# Minibinder substitutions against a DUF3461 protein

The target is a DUF3461 domain-containing protein from Pseudomonadota.

Target sequence: MSALQSLGVKSLGNIDHYTVRSERDFDVLKIYHRREKGDLFQKSEKFKFHRSIKPQKDFSSDDYRQVSEVSPMLVKVMDELDTITQKDFVERNAKETILSDLRHLEKVVANKVAEIEQQLEKL

Starting binder sequence: MSEEALALLRRFLVQHGAREYEVRAEDGVLTIRYRLRRPDPGLARALGAEVDDRGDPVLRFDPDNAEHRRRFTPAALERAFARYRAR

This is the structural model for those sequences.
Amino acid sequence: MSALQSLGVKSLGNIDHYTVRSERDFDVLKIYHRREKGDLFQKSEKFKFHRSIKPQKDFSSDDYRQVSEVSPMLVKVMDELDTITQKDFVERNAKETILSDLRHLEKVVANKVAEIEQQLEKL
Amino acid sequence: MSEEALALLRRFLVQHGAREYEVRAEDGVLTIRYRLRRPDPGLARALGAEVDDRGDPVLRFDPDNAEHRRRFTPAALERAFARYRAR
């Protein structure tokens, strides 16, 4: 299960972009979905991630200082979002990119078939 | 732009006080907009950032642009960060 699915993001295929706004004690992630025809506003989902304050040894002074650290979960989520956001840039001249797309399609079809089979079992 | 390069840039900007950070992909161009707690034109120049309608620094990566490809490698970004820190 991906970090985005763990957050409860409903549609991973409809993500347009994201923003992160830093507050004092937390970061606010907003995920914007592509606007559908007829929509007045772009739909978004909002998530908060608290930062931890950790002592970090300052080797130059042999003292500690307080460092605000971004939530590990937010880091994982942003890594996934960057991957999704960059899919539109599929490397234009690389055969490896074309093969990767083909393998992705195979995976999507296999997952959908399994989903349909599971739904039929519930009937 | 490689996932490594983007993650490196994100880490640098967010850790160094970006209040706002946005990544958008449109028409084959990756756009990264950020806003620092205090404006830092030196950082914007070091990264090659443009300024948008709101006055915010914007980095654009077009995979068809050779200068963008050179500028936004992990190695090139590390050199830019190092030059900025050393000034």

All structures and binding outcomes here come from computational prediction rather than measurement.

## The binder's first strand and its neighbours

E20H is predicted to be harmless, ranking about level with the parent sequence (the best design so far, here the starting one). In the binder's first strand, E20 rests against target R21, whereas histidine leans on target T19. A backbone hydrogen bond with target S22 also shifts from binder R19 to A18. These look like even trades, and the substitution is not kept.

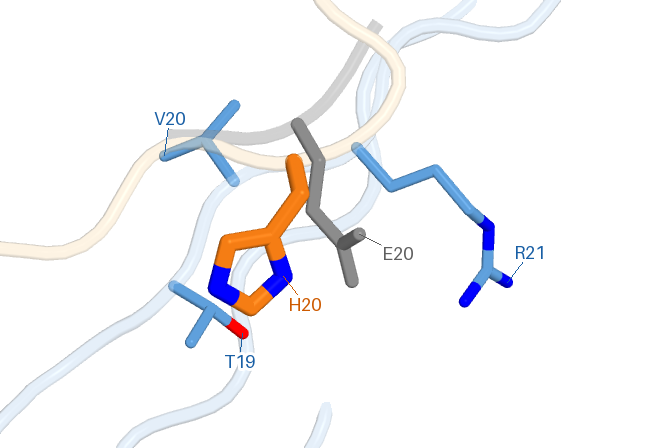
E20H beside target T19, V20 and R21, with the old side chain in gray, the new one in orange and target residues in blue. Only one of the repeated predictions is pictured each time, with dashes for its possible hydrogen bonds; some don't hold up in repeat predictions, and the text doesn't count them.

R10F+E22K is predicted to impair binding. Binder R10, on the first helix, lies against target M78 and forms salt bridges with D79 and D82, while binder E22 touches target H17 and T19. The variant cannot be placed reliably. Phenylalanine offers the acidic residues no polar partner, a plausible cost, but the charge reversal at binder position 22 could also contribute.

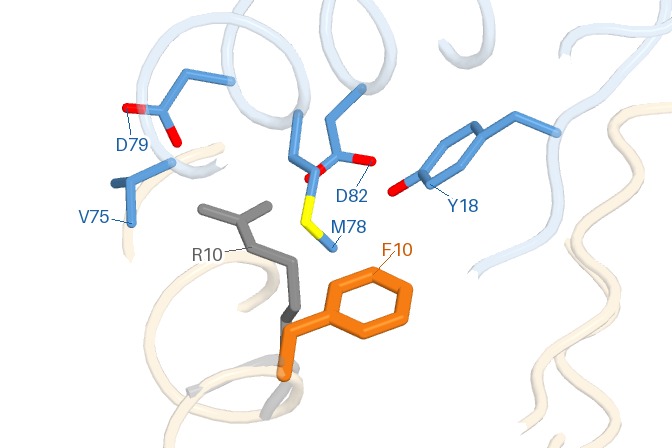
R10F, laid onto the parent's pose, with target Y18, V75, M78, D79 and D82.

R19W+E22H is inferior by the score. Binder R19 pairs with target S22 through the backbone, which tryptophan could in principle also do. Histidine replaces the glutamate lying across target H17 and T19. With no dependable pose for the variant, the contacts do not say which substitution is responsible.

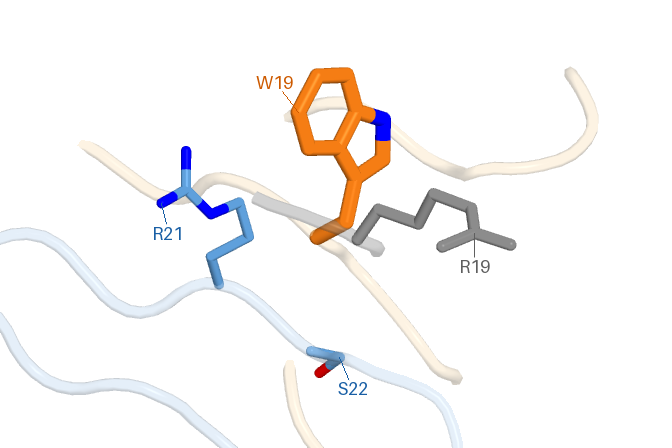
R19W next to target R21 and S22.

R24K is predicted to leave binding about the same. Binder R24 makes a salt bridge with target D16 and both hydrogen-bonds to and rests against target H17. Lysine retains only the packing, but binder E22 gains a hydrogen bond to target H17, and binder F61 reaches target F89. Those gains may offset the losses. The parent sequence keeps its arginine.

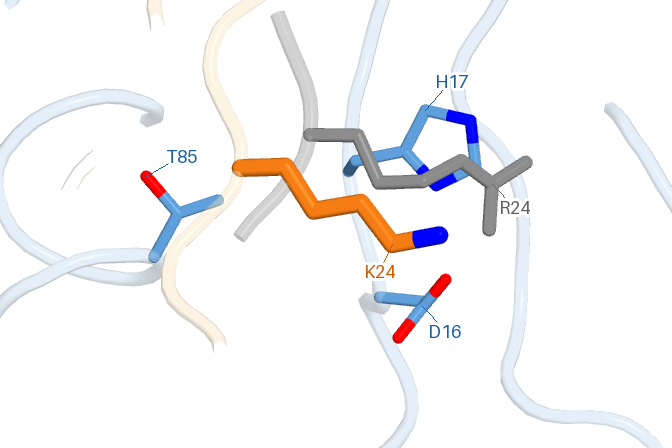
R24K with target D16, H17 and T85.

## Along the paired strands and around target F89

V23E+P63V is predicted to bind worse. Binder V23 pairs its backbone with target Y18 and also packs against that residue, while P63, in a binder loop, touches target F89. The variant's placement is uncertain. Exchanging a strand-favoring valine for a charge beside an aromatic ring may be costly, as may loosening the loop by removing proline, but the effects cannot be separated.

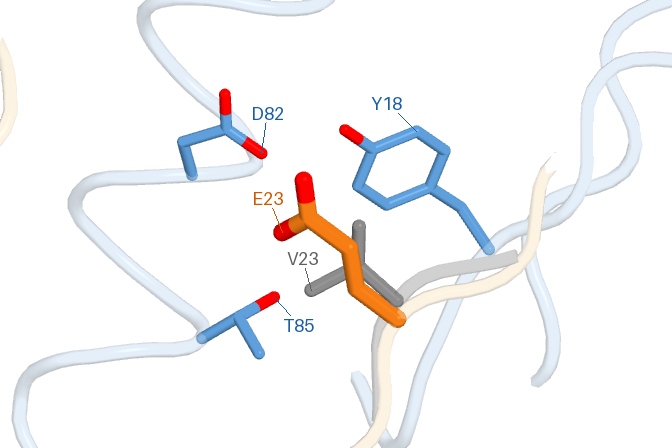
V23E, superimposed on the parent's pose, near target Y18, D82 and T85.

E20W is predicted to be harmful. The parent's glutamate lies against target R21, and the tryptophan variant has no convincing bound arrangement. Since histidine is tolerated here, loss of the negative charge is an unlikely explanation by itself. The large indole may simply fit poorly beside the target strand.

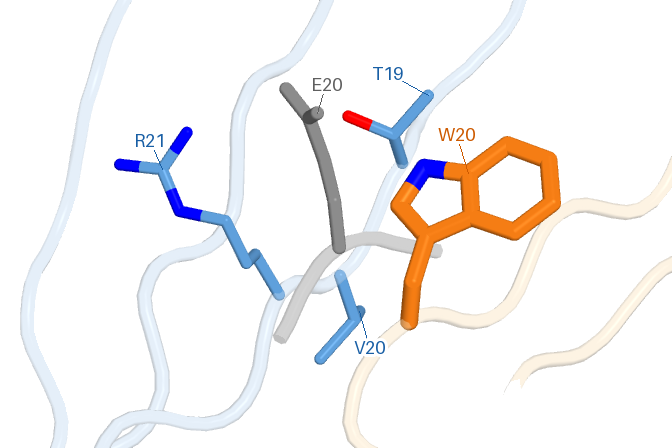
E20W alongside target T19, V20 and R21.

A25T+D64Y is predicted to impair binding. Binder A25 sits against target F89, and the binder's loop residue D64 forms a salt bridge with target R92. Threonine adds branching where there was only a methyl group, and tyrosine removes the charge. Either could matter, though no reliable pose is available to check.

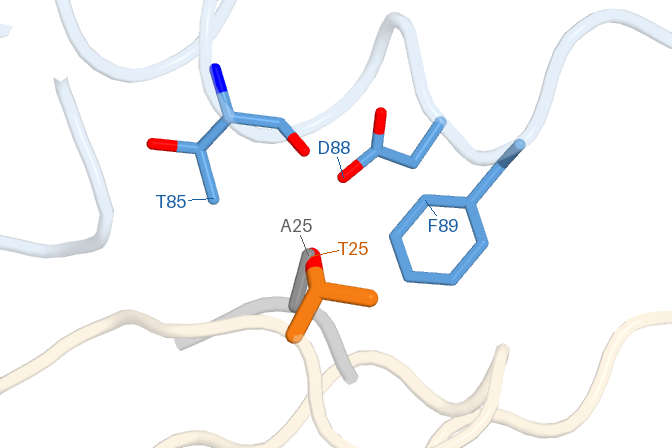
A25T, placed on the parent's pose, with target T85, D88 and F89.

R24E+L30V is inferior by the score, so the starting design remains the parent sequence. Binder R24 engages target D16 and H17, and L30, on the binder's second strand, contacts target Q86 and F89. The variant does not dock clearly. Glutamate might be repelled by target D16, a problem the tolerated lysine avoids, and the shorter valine might fall short of the target helix.

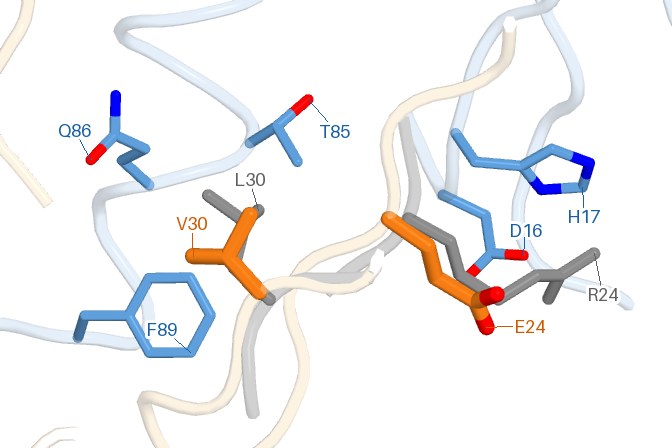
R24E+L30V, overlaid on the parent's pose, with target D16, H17, T85, Q86 and F89.

## The face of the target helix

E3L+R19K is predicted to improve binding greatly and becomes the parent sequence. Near the start of the binder's first helix, E3 hydrogen-bonds to target T83, whereas leucine packs across target D82, T83 and Q86. These residues are polar, but their carbon atoms offer a surface that an aliphatic side chain can cover.

Binder K19 preserves the backbone pairing with target S22 and adds a hydrogen bond to that residue's backbone. Elsewhere, binder F61 meets target F89, and binder L6 leaves target Q86. The broader leucine packing is an attractive explanation, although this variant alone cannot divide the credit.

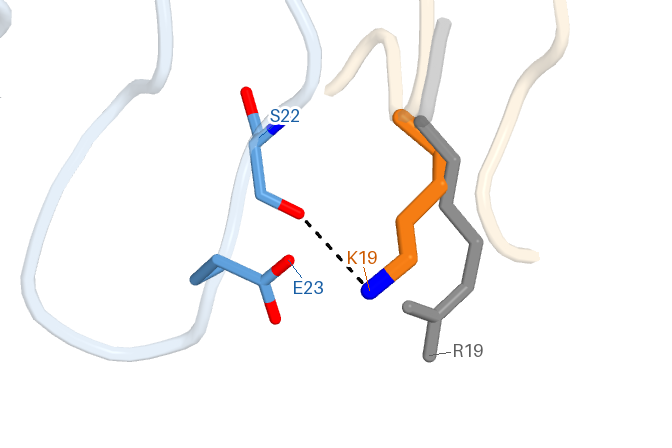
R19K beside target S22 and E23.

L3E+R24E is predicted to bind far worse than the new parent sequence. It removes the leucine covering target D82, T83 and Q86, and again puts an acid near target D16. No trustworthy pose results. Lost packing and charge repulsion may both be involved, since the variant brings glutamates toward aspartates at separate sites.

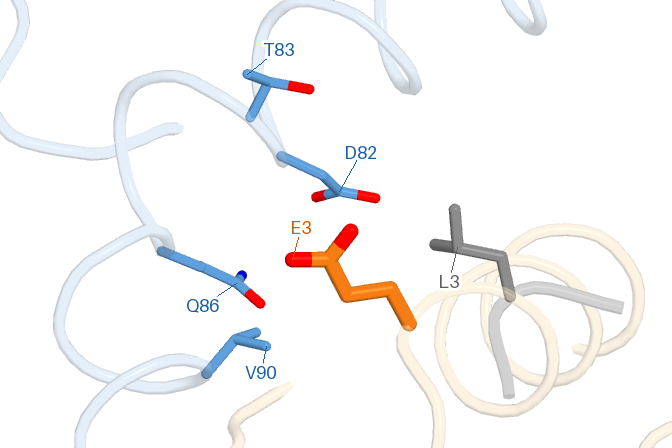
L3E with target D82, T83, Q86 and V90.

L3Y is far inferior by the score. Tyrosine still touches target D82 and T83 but contacts V90 in place of Q86. Binder R11 gains a salt bridge with target D79, yet binder E20 leaves target R21, and binder V23 loses its backbone hydrogen bond with target Y18. Accommodating the larger ring appears to shift the binder at the expense of strand pairing.

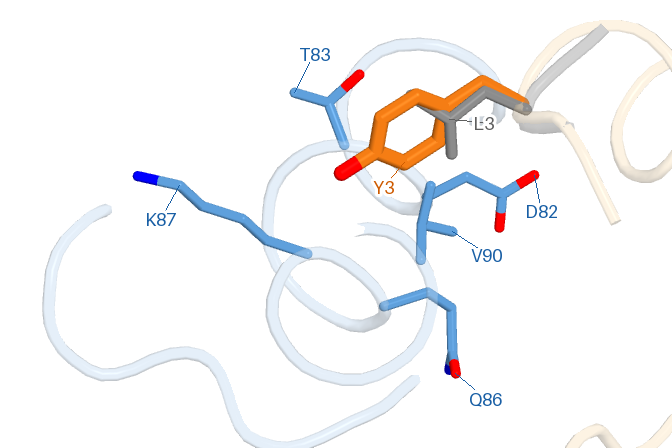
L3Y, with the parent binder laid onto the variant's pose, near target D82, T83, Q86, K87 and V90.

L30A is predicted to be very harmful. Binder L30 presses against target F89, while alanine only grazes target Q86. Binder L3 moves from target Q86 to V90, and binder A25 loses its backbone hydrogen bond to target R92. A new salt bridge from binder E20 to target R21 and contact between binder V23 and target Q86 evidently do not compensate. Leucine's bulk probably helps seat this end of the binder.

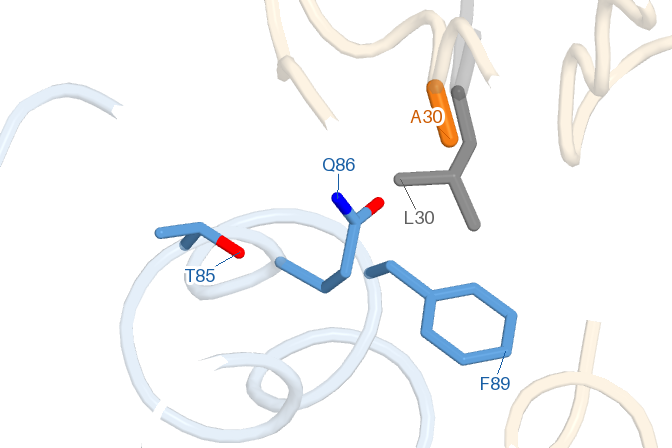
L30A facing target T85, Q86 and F89.

R10I is predicted to impair binding severely. In the parent sequence, arginine lies along target M78 and D79 and forms salt bridges with D79 and D82. The isoleucine variant has no well-defined position on the target. Isoleucine could supply nonpolar contact, but its side chain cannot donate a hydrogen bond, suggesting that this acidic patch needs a polar partner.

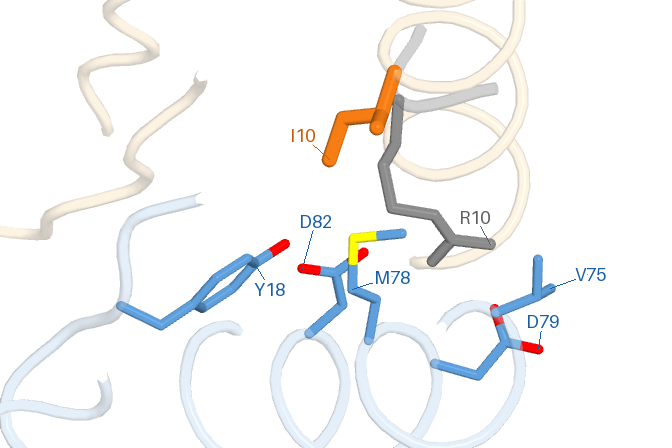
R10I, mapped onto the parent's pose, among target Y18, V75, M78, D79 and D82.

## The surface around target V20 and S22

V14F is predicted to bind better and is carried forward alongside E3L+R19K. Binder V14, on the first helix, contributes only a backbone hydrogen bond to target R51. Phenylalanine instead reaches target V20 and V70. The likely benefit is that its ring covers a hydrophobic patch that valine is too short to reach.

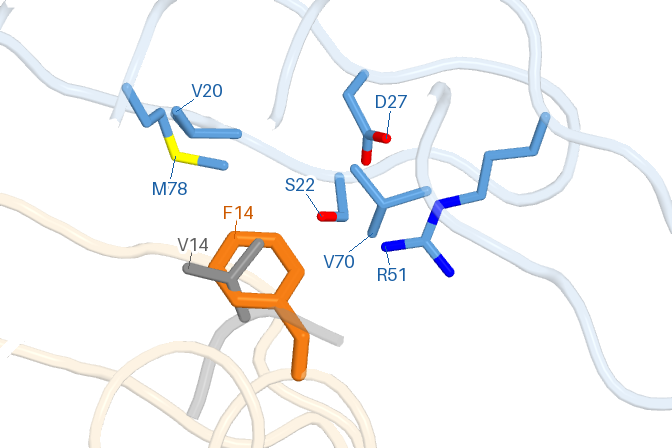
V14F with target V20, S22, D27, R51, V70 and M78.

F14T+K19Q is inferior to this parent sequence by the score. Threonine makes no consistent target contact, giving up the packing against target V20 and V70. Glutamine maintains backbone pairing with target S22. Binder E22 gains a hydrogen bond to target H17, but binder E20 loses target R21, and binder R37 loses its hydrogen bond to the backbone of target E23. Removing the ring is a likely cost given the V14F result, though K19Q may contribute.

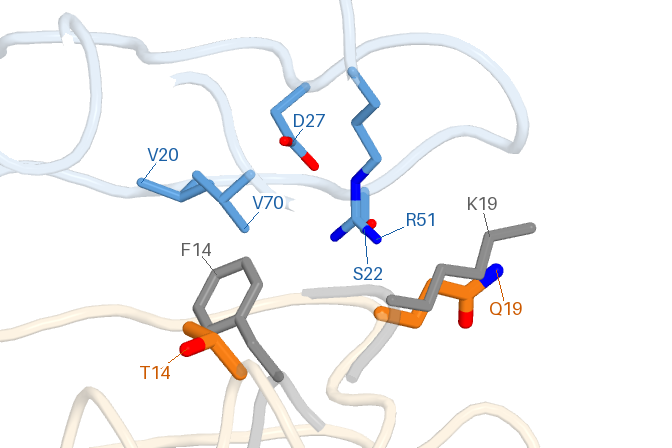
F14T+K19Q near target V20, S22, D27, R51 and V70.

Y21E+V23R is predicted to bind much worse. Binder Y21 and V23 both pack against target Y18, and their backbones pair with target V20 and Y18, respectively. The variant yields no credible complex. Charged residues can still form backbone hydrogen bonds, so the trouble more likely lies in losing the nonpolar packing that supports the pairing. Neither substitution is tested alone.

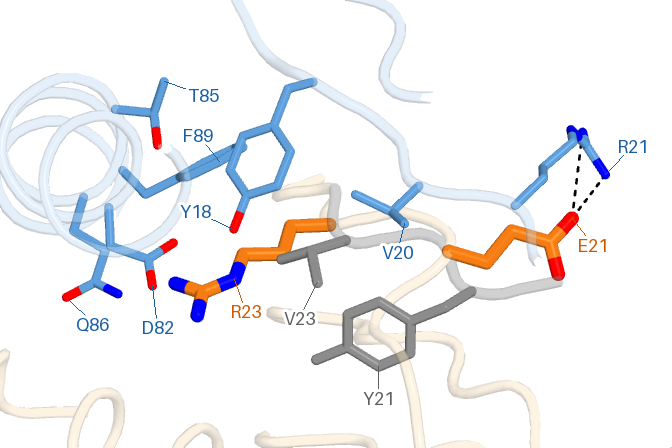
Y21E+V23R with target Y18, V20, R21, D82, T85, Q86 and F89.

R10H+Y21M is predicted to be harmless, with no clear gain, and is not kept. Histidine retains contact with target M78 and replaces the salt bridges with a hydrogen bond to target D82. Methionine preserves the backbone pairing with target V20 and extends the packing from target Y18 to V20 and M78.

Around them, binder F14 trades target V70 for S22, binder L30 gains target Q86, and binder L3 loses target T83 and Q86. Histidine may provide the polar partner that isoleucine and phenylalanine cannot, or methionine's wider packing may conceal a cost.

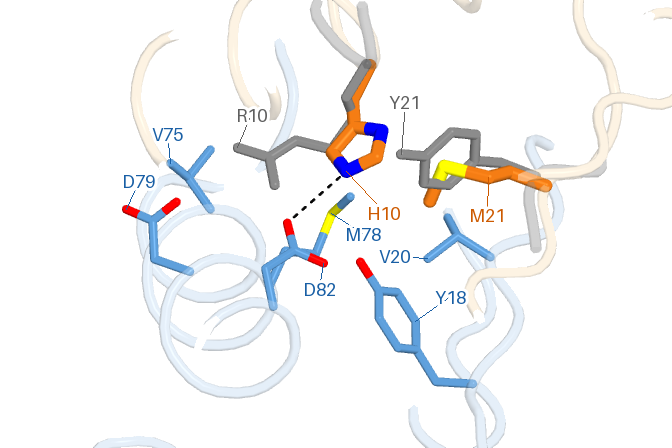
R10H+Y21M among target Y18, V20, V75, M78, D79 and D82.

A18V+K19R is predicted to bind about as well as the parent sequence, which stays unchanged. The binder's loop residue A18 hydrogen-bonds through its backbone to target S22, which valine only brushes. Arginine pairs with the target S22 backbone just as lysine does. Tolerance of arginine's return suggests that E3L supplies most of the earlier joint gain, although the accompanying A18V leaves some doubt.

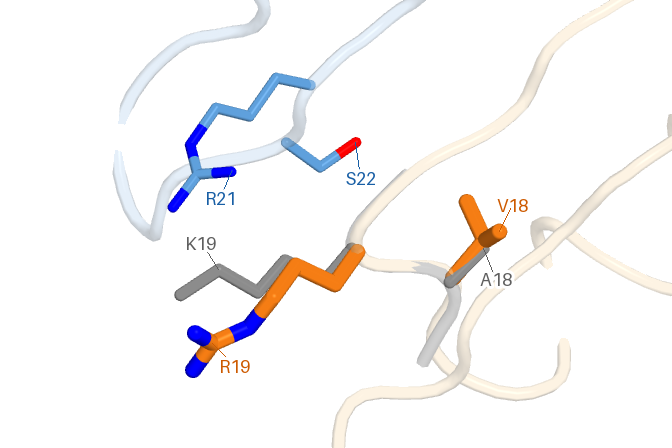
A18V+K19R beside target R21 and S22.

## The interface as a whole

The best design overall carries E3L+V14F+R19K and is predicted to bind far better than the starting sequence, with a confidently modelled interface.

Final binder sequence: MSLEALALLRRFLFQHGAKEYEVRAEDGVLTIRYRLRRPDPGLARALGAEVDDRGDPVLRFDPDNAEHRRRFTPAALERAFARYRAR

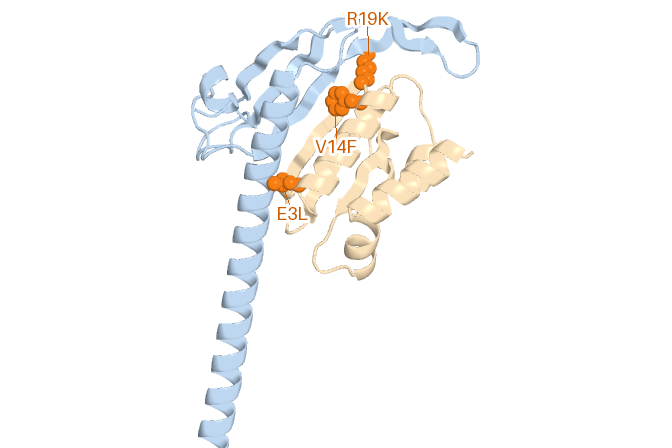
The final complex, with the target in pale blue, the binder in pale orange and the side chains changed by E3L+V14F+R19K as orange spheres.

The predictions favor a binder strand whose positions 19, 21 and 23 pair with the backbone of target S22, V20 and Y18. Lysine or arginine suits position 19. Positions 21 and 23 appear to need largely nonpolar side chains against target Y18, such as tyrosine and valine, with methionine at 21 tolerated alongside R10H. Position 24, near target D16, accepts arginine or lysine.

Around that strand, the predictions favor hydrophobic side chains sized to their sites: leucine at binder position 3 across target D82, T83 and Q86, phenylalanine at 14 against target V20 and V70, and leucine at 30 against target F89, which binder A25, F61 and P63 also contact. Binder position 10 seems to need a hydrogen-bond donor for the acidic patch at target D79 and D82, either arginine or, in combination with Y21M, histidine.

The single substitutions argue against tyrosine at binder position 3, isoleucine at 10, tryptophan at 20 and alanine at 30. With less certainty, because the evidence comes from paired substitutions, the predictions also favor keeping charges away from positions 21 and 23 and acidic side chains away from position 24.